# Side-chain replacements in a minibinder for the LDLRAP1 PID domain

The starting design was a helical minibinder of 74 residues, directed at the PID domain of human low density lipoprotein receptor adapter protein 1 (LDLRAP1).

Starting design: SGLTFEEKYQIAKRQVLGYLRAARARLKARGFSDGEIERMRKALMEYLRDVVAETGDPDAAAFALNQLINVYAQ

Target: LLEGMLFSLKYLGMTLVEQPKGEELSAAAIKRIVATAKASGKKLQKVTLKVSPRGIILTDNLTNQLIENVSIYRISYCTADKMHDKVFAYIAQSQHNQSLECHAFLCTKRKMAQAVTLTVAQAFKVAFEFWQVSKEEKEKRDKASQEGGDVLGAR

Predicted starting complex, target first:
């Protein structure tokens, strides 16, 4: 997980949502996204989703171009949908404004959608643990400075 | 709405505390002691501050921390 887990998925699309979480809200958003994708009639874009403690990196499979880098701090919810059980989705704050976006992806199997969801859940845990270590290190530096650490640490 | 950022932030803090309280029995079932839960509470309050500083969205941050609490409780 530290280096990231890679998943090959198909991108279904995005819709705006009014709340950062909710099974009913996400299910409704996924339904809209699926309907829009079906109405378009176009082949779904193949993407690679990299899940790590830093967040989600989304790249195009054909070009390897970065589509989006979603900080773990911006992700509020993720789920494997109950009705469309091969669909994984997350809700995240837009990088450009305060709006909330639901992004949905088609997995090859239900178990892959579940695996992506569990991996994101673990990424939250690891990110928090890294944040705690970073906080402890900062506290040690600040305490050393407060206790005259500049005399001891000056190099 | 008519809520200031500070009012939203205080609501988010209360929400996270409520999420932790609701998860307490599950956390204890997973082996967390009362002391460990209290340390988690303190860490979550500081983490909320840092997440909100990054995103500017206290409501979304509170829900993200609920996801985190549930990971530990499951």
């Amino acid at each position: 997980l530290l280096e990231g887990m890679l998943f090959s998925l198909k991108y279904l699309g995005m819709t705006l949502v009014e709340q950062p979480k909710g099974e009913e809200l996400s299910a409704a958003a996924i339904k809209r996204i699926v309907a829009t994708a079906k109405a378009s009639g176009k082949k779904l874009q193949k993407v690679t989703l990299k899940v790590s403690p830093r967040g989600i990196i989304l790249t195009d499979n054909l070009t390897n171009q970065l589509i989006e880098n979603v900080s773990i701090y911006r992700i509020s919810y993720c789920t494997a949908d109950k009705m469309h059980d091969k669909v994984f989705a997350y809700i995240a704050q837009s990088q450009h404004n305060q709006s909330l976006e639901c992004h949905a992806f088609l997995c090859t199997k239900r178990k892959m959608a579940q695996a992506v969801t569990l991996t994101v859940a673990q990424a939250f845990k690891v990110a928090f643990e890294f944040w705690q270590v970073s906080k402890e290190e900062k506290e040690k530096r600040d305490k050393a400075s407060q206790e005259g650490g500049d005399v001891l640490g000056a190099r | 709405s008519g809520l200031t950022f500070e009012e939203k932030y205080q609501i988010a803090k209360r929400q996270v505390l409520g999420y932790l309280r609701a998860a307490r029995a599950r956390l204890k079932a997973r082996g967390f002691s009362d002391g460990e839960i209290e340390r988690m509470r303190k860490a979550l309050m500081e983490y909320l501050r840092d997440v909100v500083a990054e995103t500017g969205d206290p409501d979304a941050a509170a829900f993200a921390l609920n996801q985190l609490i549930n990971v530990y409780a499951q």

The binder rested on the target through its second and third helices. In helix 2, Tyr47 lay against the target's aromatic Tyr73, Phe128 and Trp131, flanked by binder Leu44, Asp50 and Val51. In helix 3, Leu68, Val71 and Tyr72 covered the target helix bearing Phe124, Lys125 and Phe128, while binder Ala60 and Phe63 met a target loop at Pro20.

All structures and effects described here were computed, and none was confirmed by experiment. Each mutant was built on, and compared with, the best design up to that point, termed the incumbent.

## Helices 2 and 3 on the aromatic surface

Together, V51S and D59M sharply decreased predicted affinity. Ser51 still touched target Tyr73, whereas Met59 lost the aspartate's marginal contact with target Pro20. Serine offers an aromatic ring less nonpolar surface than valine, a plausible cost, although the replacements were not tested separately.

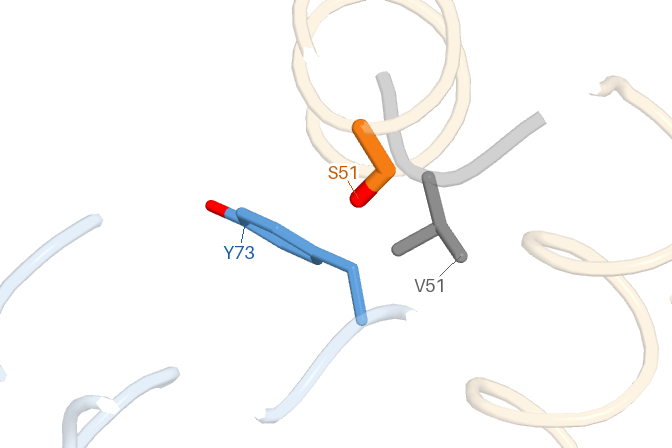
V51S beside target Tyr73, with the old side chain in gray, the new one in orange and the target in blue. These views use one predicted model apiece and draw its polar contacts as dashes; the discussion ignores those that don't recur across predictions.

With A64Q, predicted binding was essentially unchanged. Where alanine had only grazed target Ile75 and Ser76, glutamine hydrogen-bonded to the target backbone at Ile72, Tyr73 and Ile75 and lay against Phe124. Losses elsewhere, including binder Thr55 against target Tyr73, may have offset these gains.

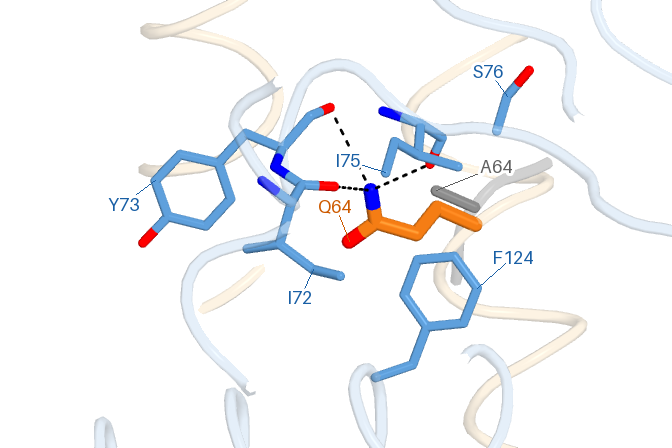
A64Q with target Ile72, Tyr73, Ile75, Ser76 and Phe124.

The pair V51M and A64W was computed to be strongly unfavorable. Trp64 reached the target's Phe124 and Ile75 backbone, but Met51 lost valine's contact with target Tyr73, and binder Leu68 left Phe124. The two larger side chains may have prevented the helices from seating closely.

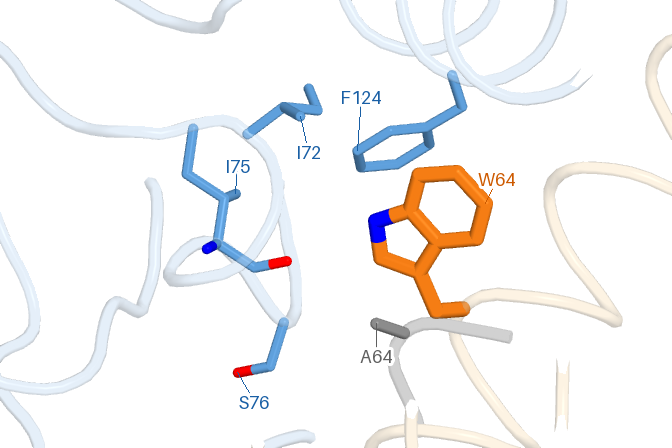
A64W with target Ile72, Ile75, Ser76 and Phe124.

Combining A64T with Y72D greatly reduced predicted binding. This mutant could not be placed reliably on the target, so its contacts were unknown. Removal of the tyrosine ring from target Lys125 and Phe128 was one possible cause.

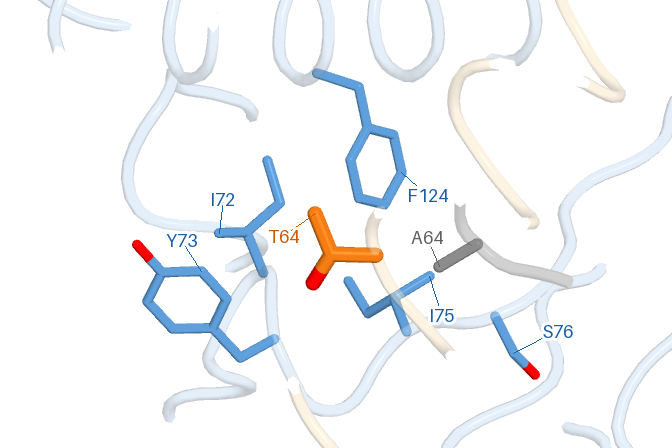
A64T with target Ile72, Tyr73, Ile75, Ser76 and Phe124.

Y47M with Y72W was predicted to diminish binding severely, and again no dependable arrangement emerged. Both tyrosines had touched target Phe128. A flexible methionine and a bulkier indole may have failed to reproduce their fit, but neither could be blamed individually.

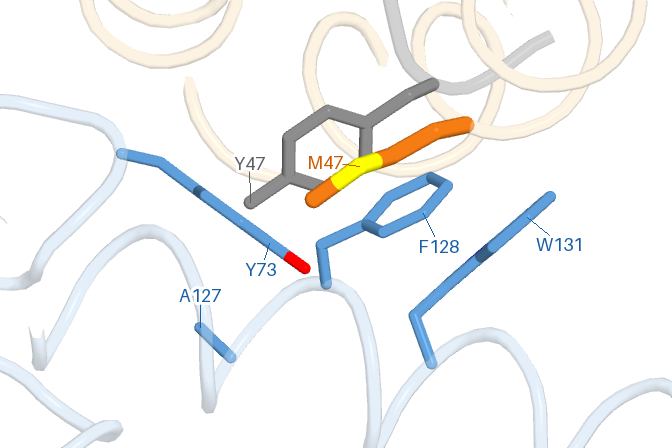
Y47M with target Tyr73, Ala127, Phe128 and Trp131.

## Helix 1 and the end of helix 3

Q10K left predicted affinity about the same. Neither side chain at this helix 1 position made steady contact with the target, consistent with a tolerant site. Contacts shifted around binder Gln67 without evident net effect.

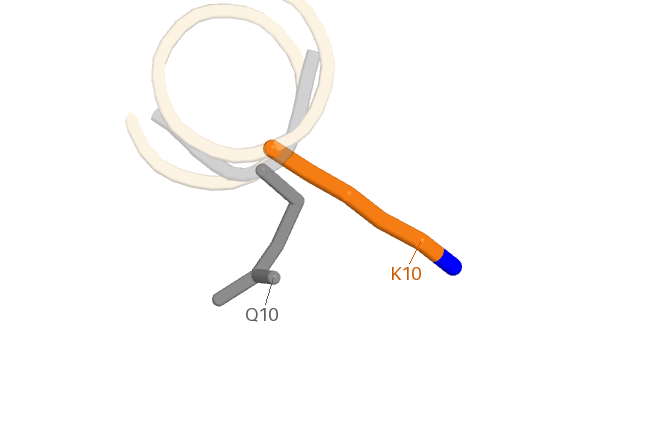
Q10K, with no target residue near enough to be drawn.

Q67I probably decreased predicted affinity. Isoleucine kept glutamine's contact with target Phe124 and added Ser76 and Tyr77, but binder Leu68 lost its hold on Phe124. The added packing may not have repaid that loss.

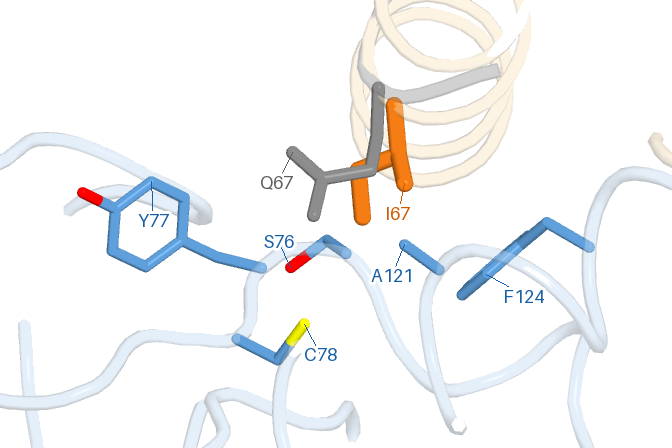
Q67I with target Ser76, Tyr77, Cys78, Ala121 and Phe124.

After Y72E, predicted binding was greatly reduced. Glutamate still touched target Lys125 but lacked tyrosine's packing against target Phe128 and its hydrogen bond to Glu129. Losing the ring and placing a negative charge near Glu129 could both have mattered, as they could for the earlier aspartate.

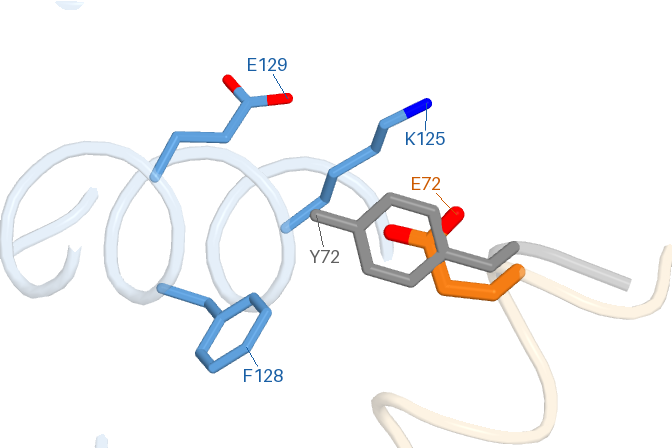
Y72E with target Lys125, Phe128 and Glu129.

## The loop between helices 2 and 3

D57Y was computed to be unfavorable. Tyrosine settled against target Gln93 and Leu100, which aspartate had only brushed, but binder Gln67 and Leu68 both left target Phe124. Extra contact at the rim apparently came at the expense of central packing.

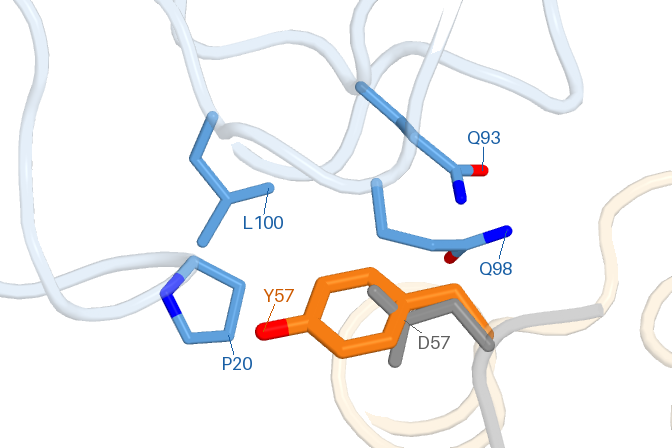
D57Y with target Pro20, Gln93, Gln98 and Leu100.

G56N lowered predicted affinity. Both residues merely skimmed target Gln98, so direct contact did not explain the result. Glycine may have allowed a turn that positioned neighboring binder Thr55, which lost its contact with target Tyr73.

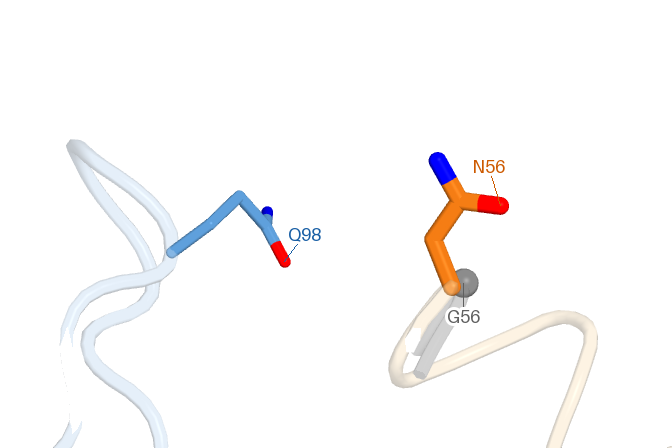
G56N beside target Gln98.

## Around target Phe128 and Trp131

L44W was predicted to diminish binding. Tryptophan met target Phe128 as leucine had, but binder Asp50 and Thr55 no longer packed against target Trp131 and Tyr73, respectively. The added bulk may have shifted helix 2, and a new salt bridge from binder Glu54 to target Arg74 did not compensate.

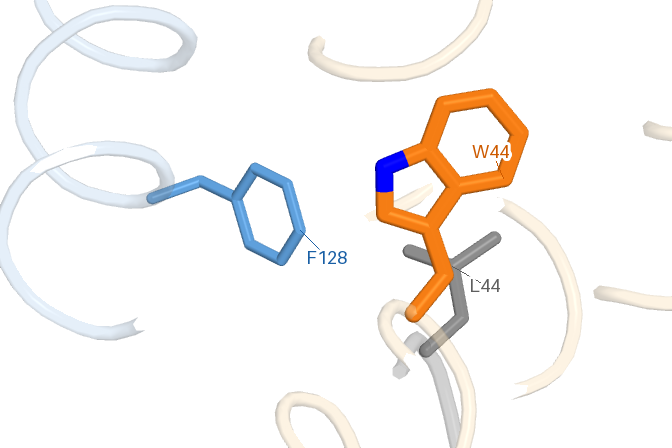
L44W beside target Phe128.

Y47F was computed to be roughly neutral. Phenylalanine retained the contacts with target Tyr73, Phe128 and Trp131 and also reached Phe124. This suggested that the ring did the work at this position and that the hydroxyl was dispensable.

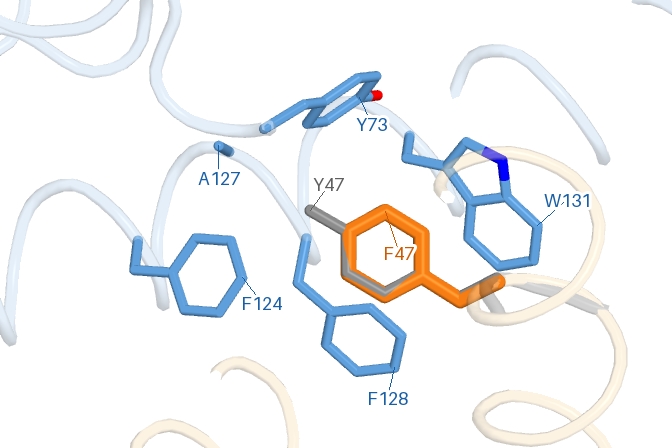
Y47F with target Tyr73, Phe124, Ala127, Phe128 and Trp131.

In the mutant carrying D50L and V71M, predicted affinity fell steeply. Leu50 still lay against target Trp131 but could not form aspartate's hydrogen bond to it, while Met71 exchanged target Lys125 for Phe124. Either the missing polar contact or the longer side chain could have been responsible.

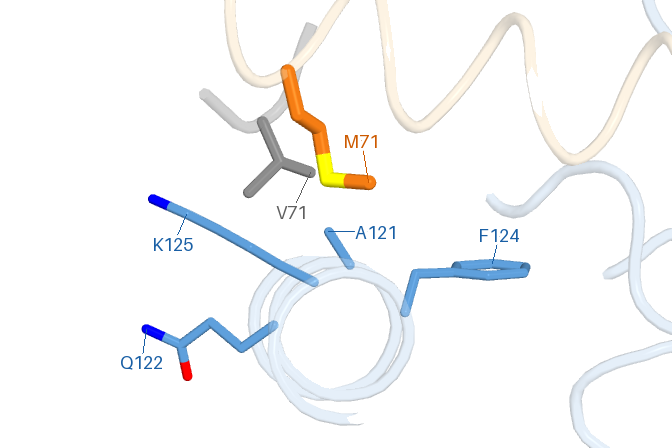
V71M with target Ala121, Gln122, Phe124 and Lys125.

## The target segment from Ile72 to Ser76 and its surroundings

A64N improved predicted binding, and this mutant replaced the starting design as the incumbent. In place of alanine's glancing contacts, asparagine hydrogen-bonded to the target backbone at Ile72 and Ile75 and packed against Phe124. Unlike glutamine, it cost no contacts elsewhere, suggesting that the shorter amide reached the backbone without disturbing its neighbors.

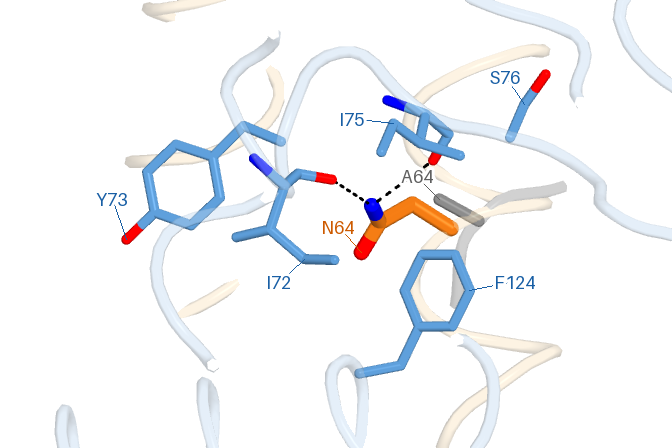
A64N with target Ile72, Tyr73, Ile75, Ser76 and Phe124.

A60Q together with N64Y left predicted binding about unchanged, and the incumbent was retained. Tyr64 traded asparagine's hydrogen bonds for packing against target Ile72 and Tyr73, while keeping Phe124. Gln60 left target Pro20 and bonded to the backbone of target Tyr73 and Arg74, so one replacement may have compensated for the other.

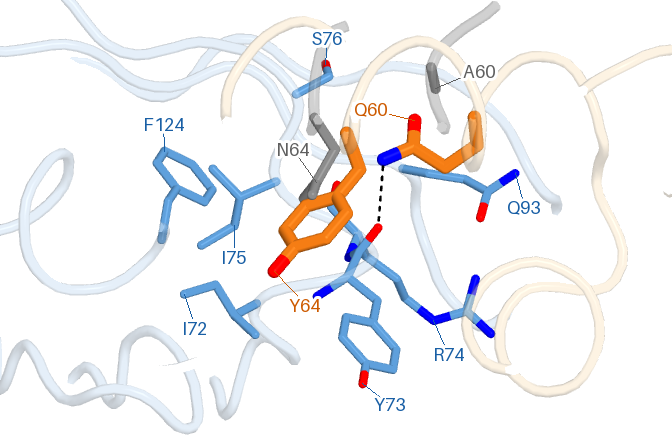
N64Y and A60Q with target Ile72 through Ser76, Gln93 and Phe124.

A43M combined with V51E was predicted to diminish binding greatly, and no reliable placement was obtained. Ala43 had touched target Phe128 and Gln132, and Val51 had touched target Tyr73. Crowding at the first site or burial of charge at the second could account for the result.

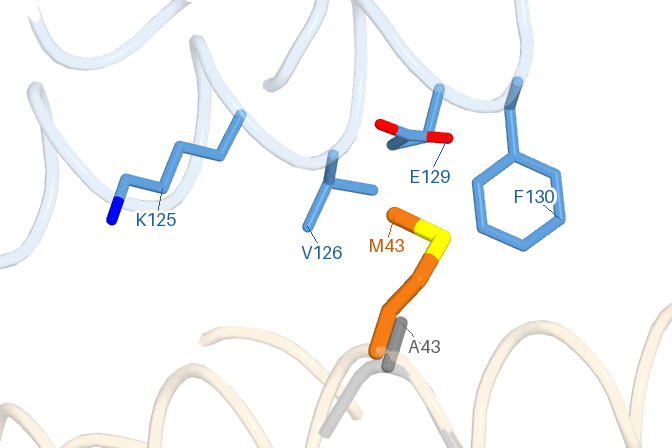
A43M, with the old binder laid onto the new pose, near target Lys125, Val126, Glu129 and Phe130.

A60V slightly increased predicted affinity and was carried forward with Asn64. Alanine had touched target Pro20, whereas valine lay against target Arg74 and Gln93. Binder Asn64 also gained packing and a backbone hydrogen bond with target Tyr73, so the modest added bulk may have seated helix 3 more snugly.

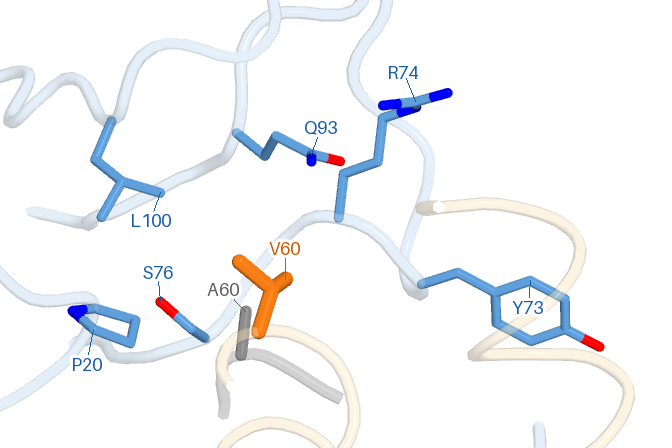
A60V with target Pro20, Tyr73, Arg74, Ser76, Gln93 and Leu100.

F63A with Q67T was predicted to boost binding slightly, and both were retained. Ala63 kept phenylalanine's contacts with target Pro20 and Lys21, and binder Tyr19 and Asn66 now also reached that lysine. Thr67 gave up target Tyr77 but kept Phe124 and hydrogen-bonded to the Ser76 backbone. The benefit could have come from the freed space, the new bond or both.

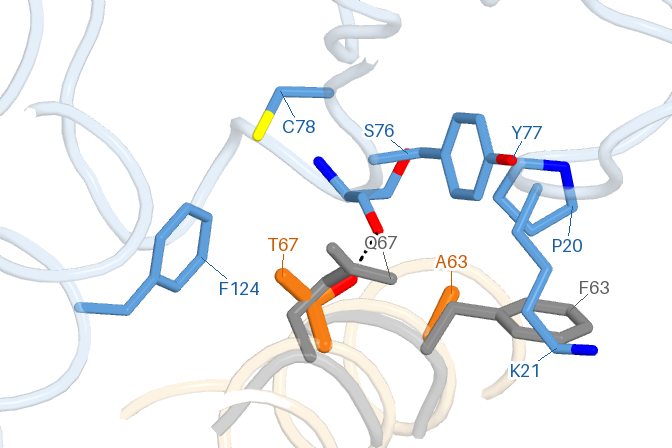
Q67T and F63A with target Pro20, Lys21, Ser76, Tyr77, Cys78 and Phe124.

## The interface as a whole

The best design carried A60V, F63A, A64N and Q67T. Its predicted binding was much improved over the start, and its interface was modelled with confidence.

Final design: SGLTFEEKYQIAKRQVLGYLRAARARLKARGFSDGEIERMRKALMEYLRDVVAETGDPDVAAANLNTLINVYAQ

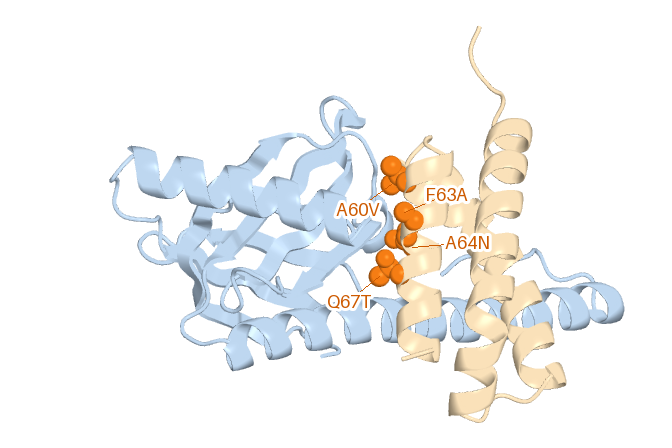
The final complex, with the target in pale blue, the binder in pale orange and side chains differing from the start as orange spheres.

The predictions favored a binder that covered the target's Tyr73, Phe124, Phe128 and Trp131 with closely fitted side chains. On the binder, this meant tyrosine or phenylalanine at 47, tyrosine at 72, leucines at 44 and 68, and valines at 51 and 71, with Asp50 hydrogen-bonded to target Trp131. Support for positions 50, 51 and 71 came only from paired replacements, and for 68 only from contacts.

Along the target backbone from Ile72 to Ser76, the predictions favored short polar side chains, most clearly binder Asn64 and possibly Thr67, which was tested only alongside Ala63. A compact valine suited binder position 60.

The predictions argued against an acidic residue at binder position 72, tryptophan at 44, asparagine for loop Gly56, tyrosine for loop Asp57 and probably isoleucine at 67. Every pair that replaced Val51 also fared poorly. Added contacts tended to help only when the existing packing on the aromatic surface was largely preserved.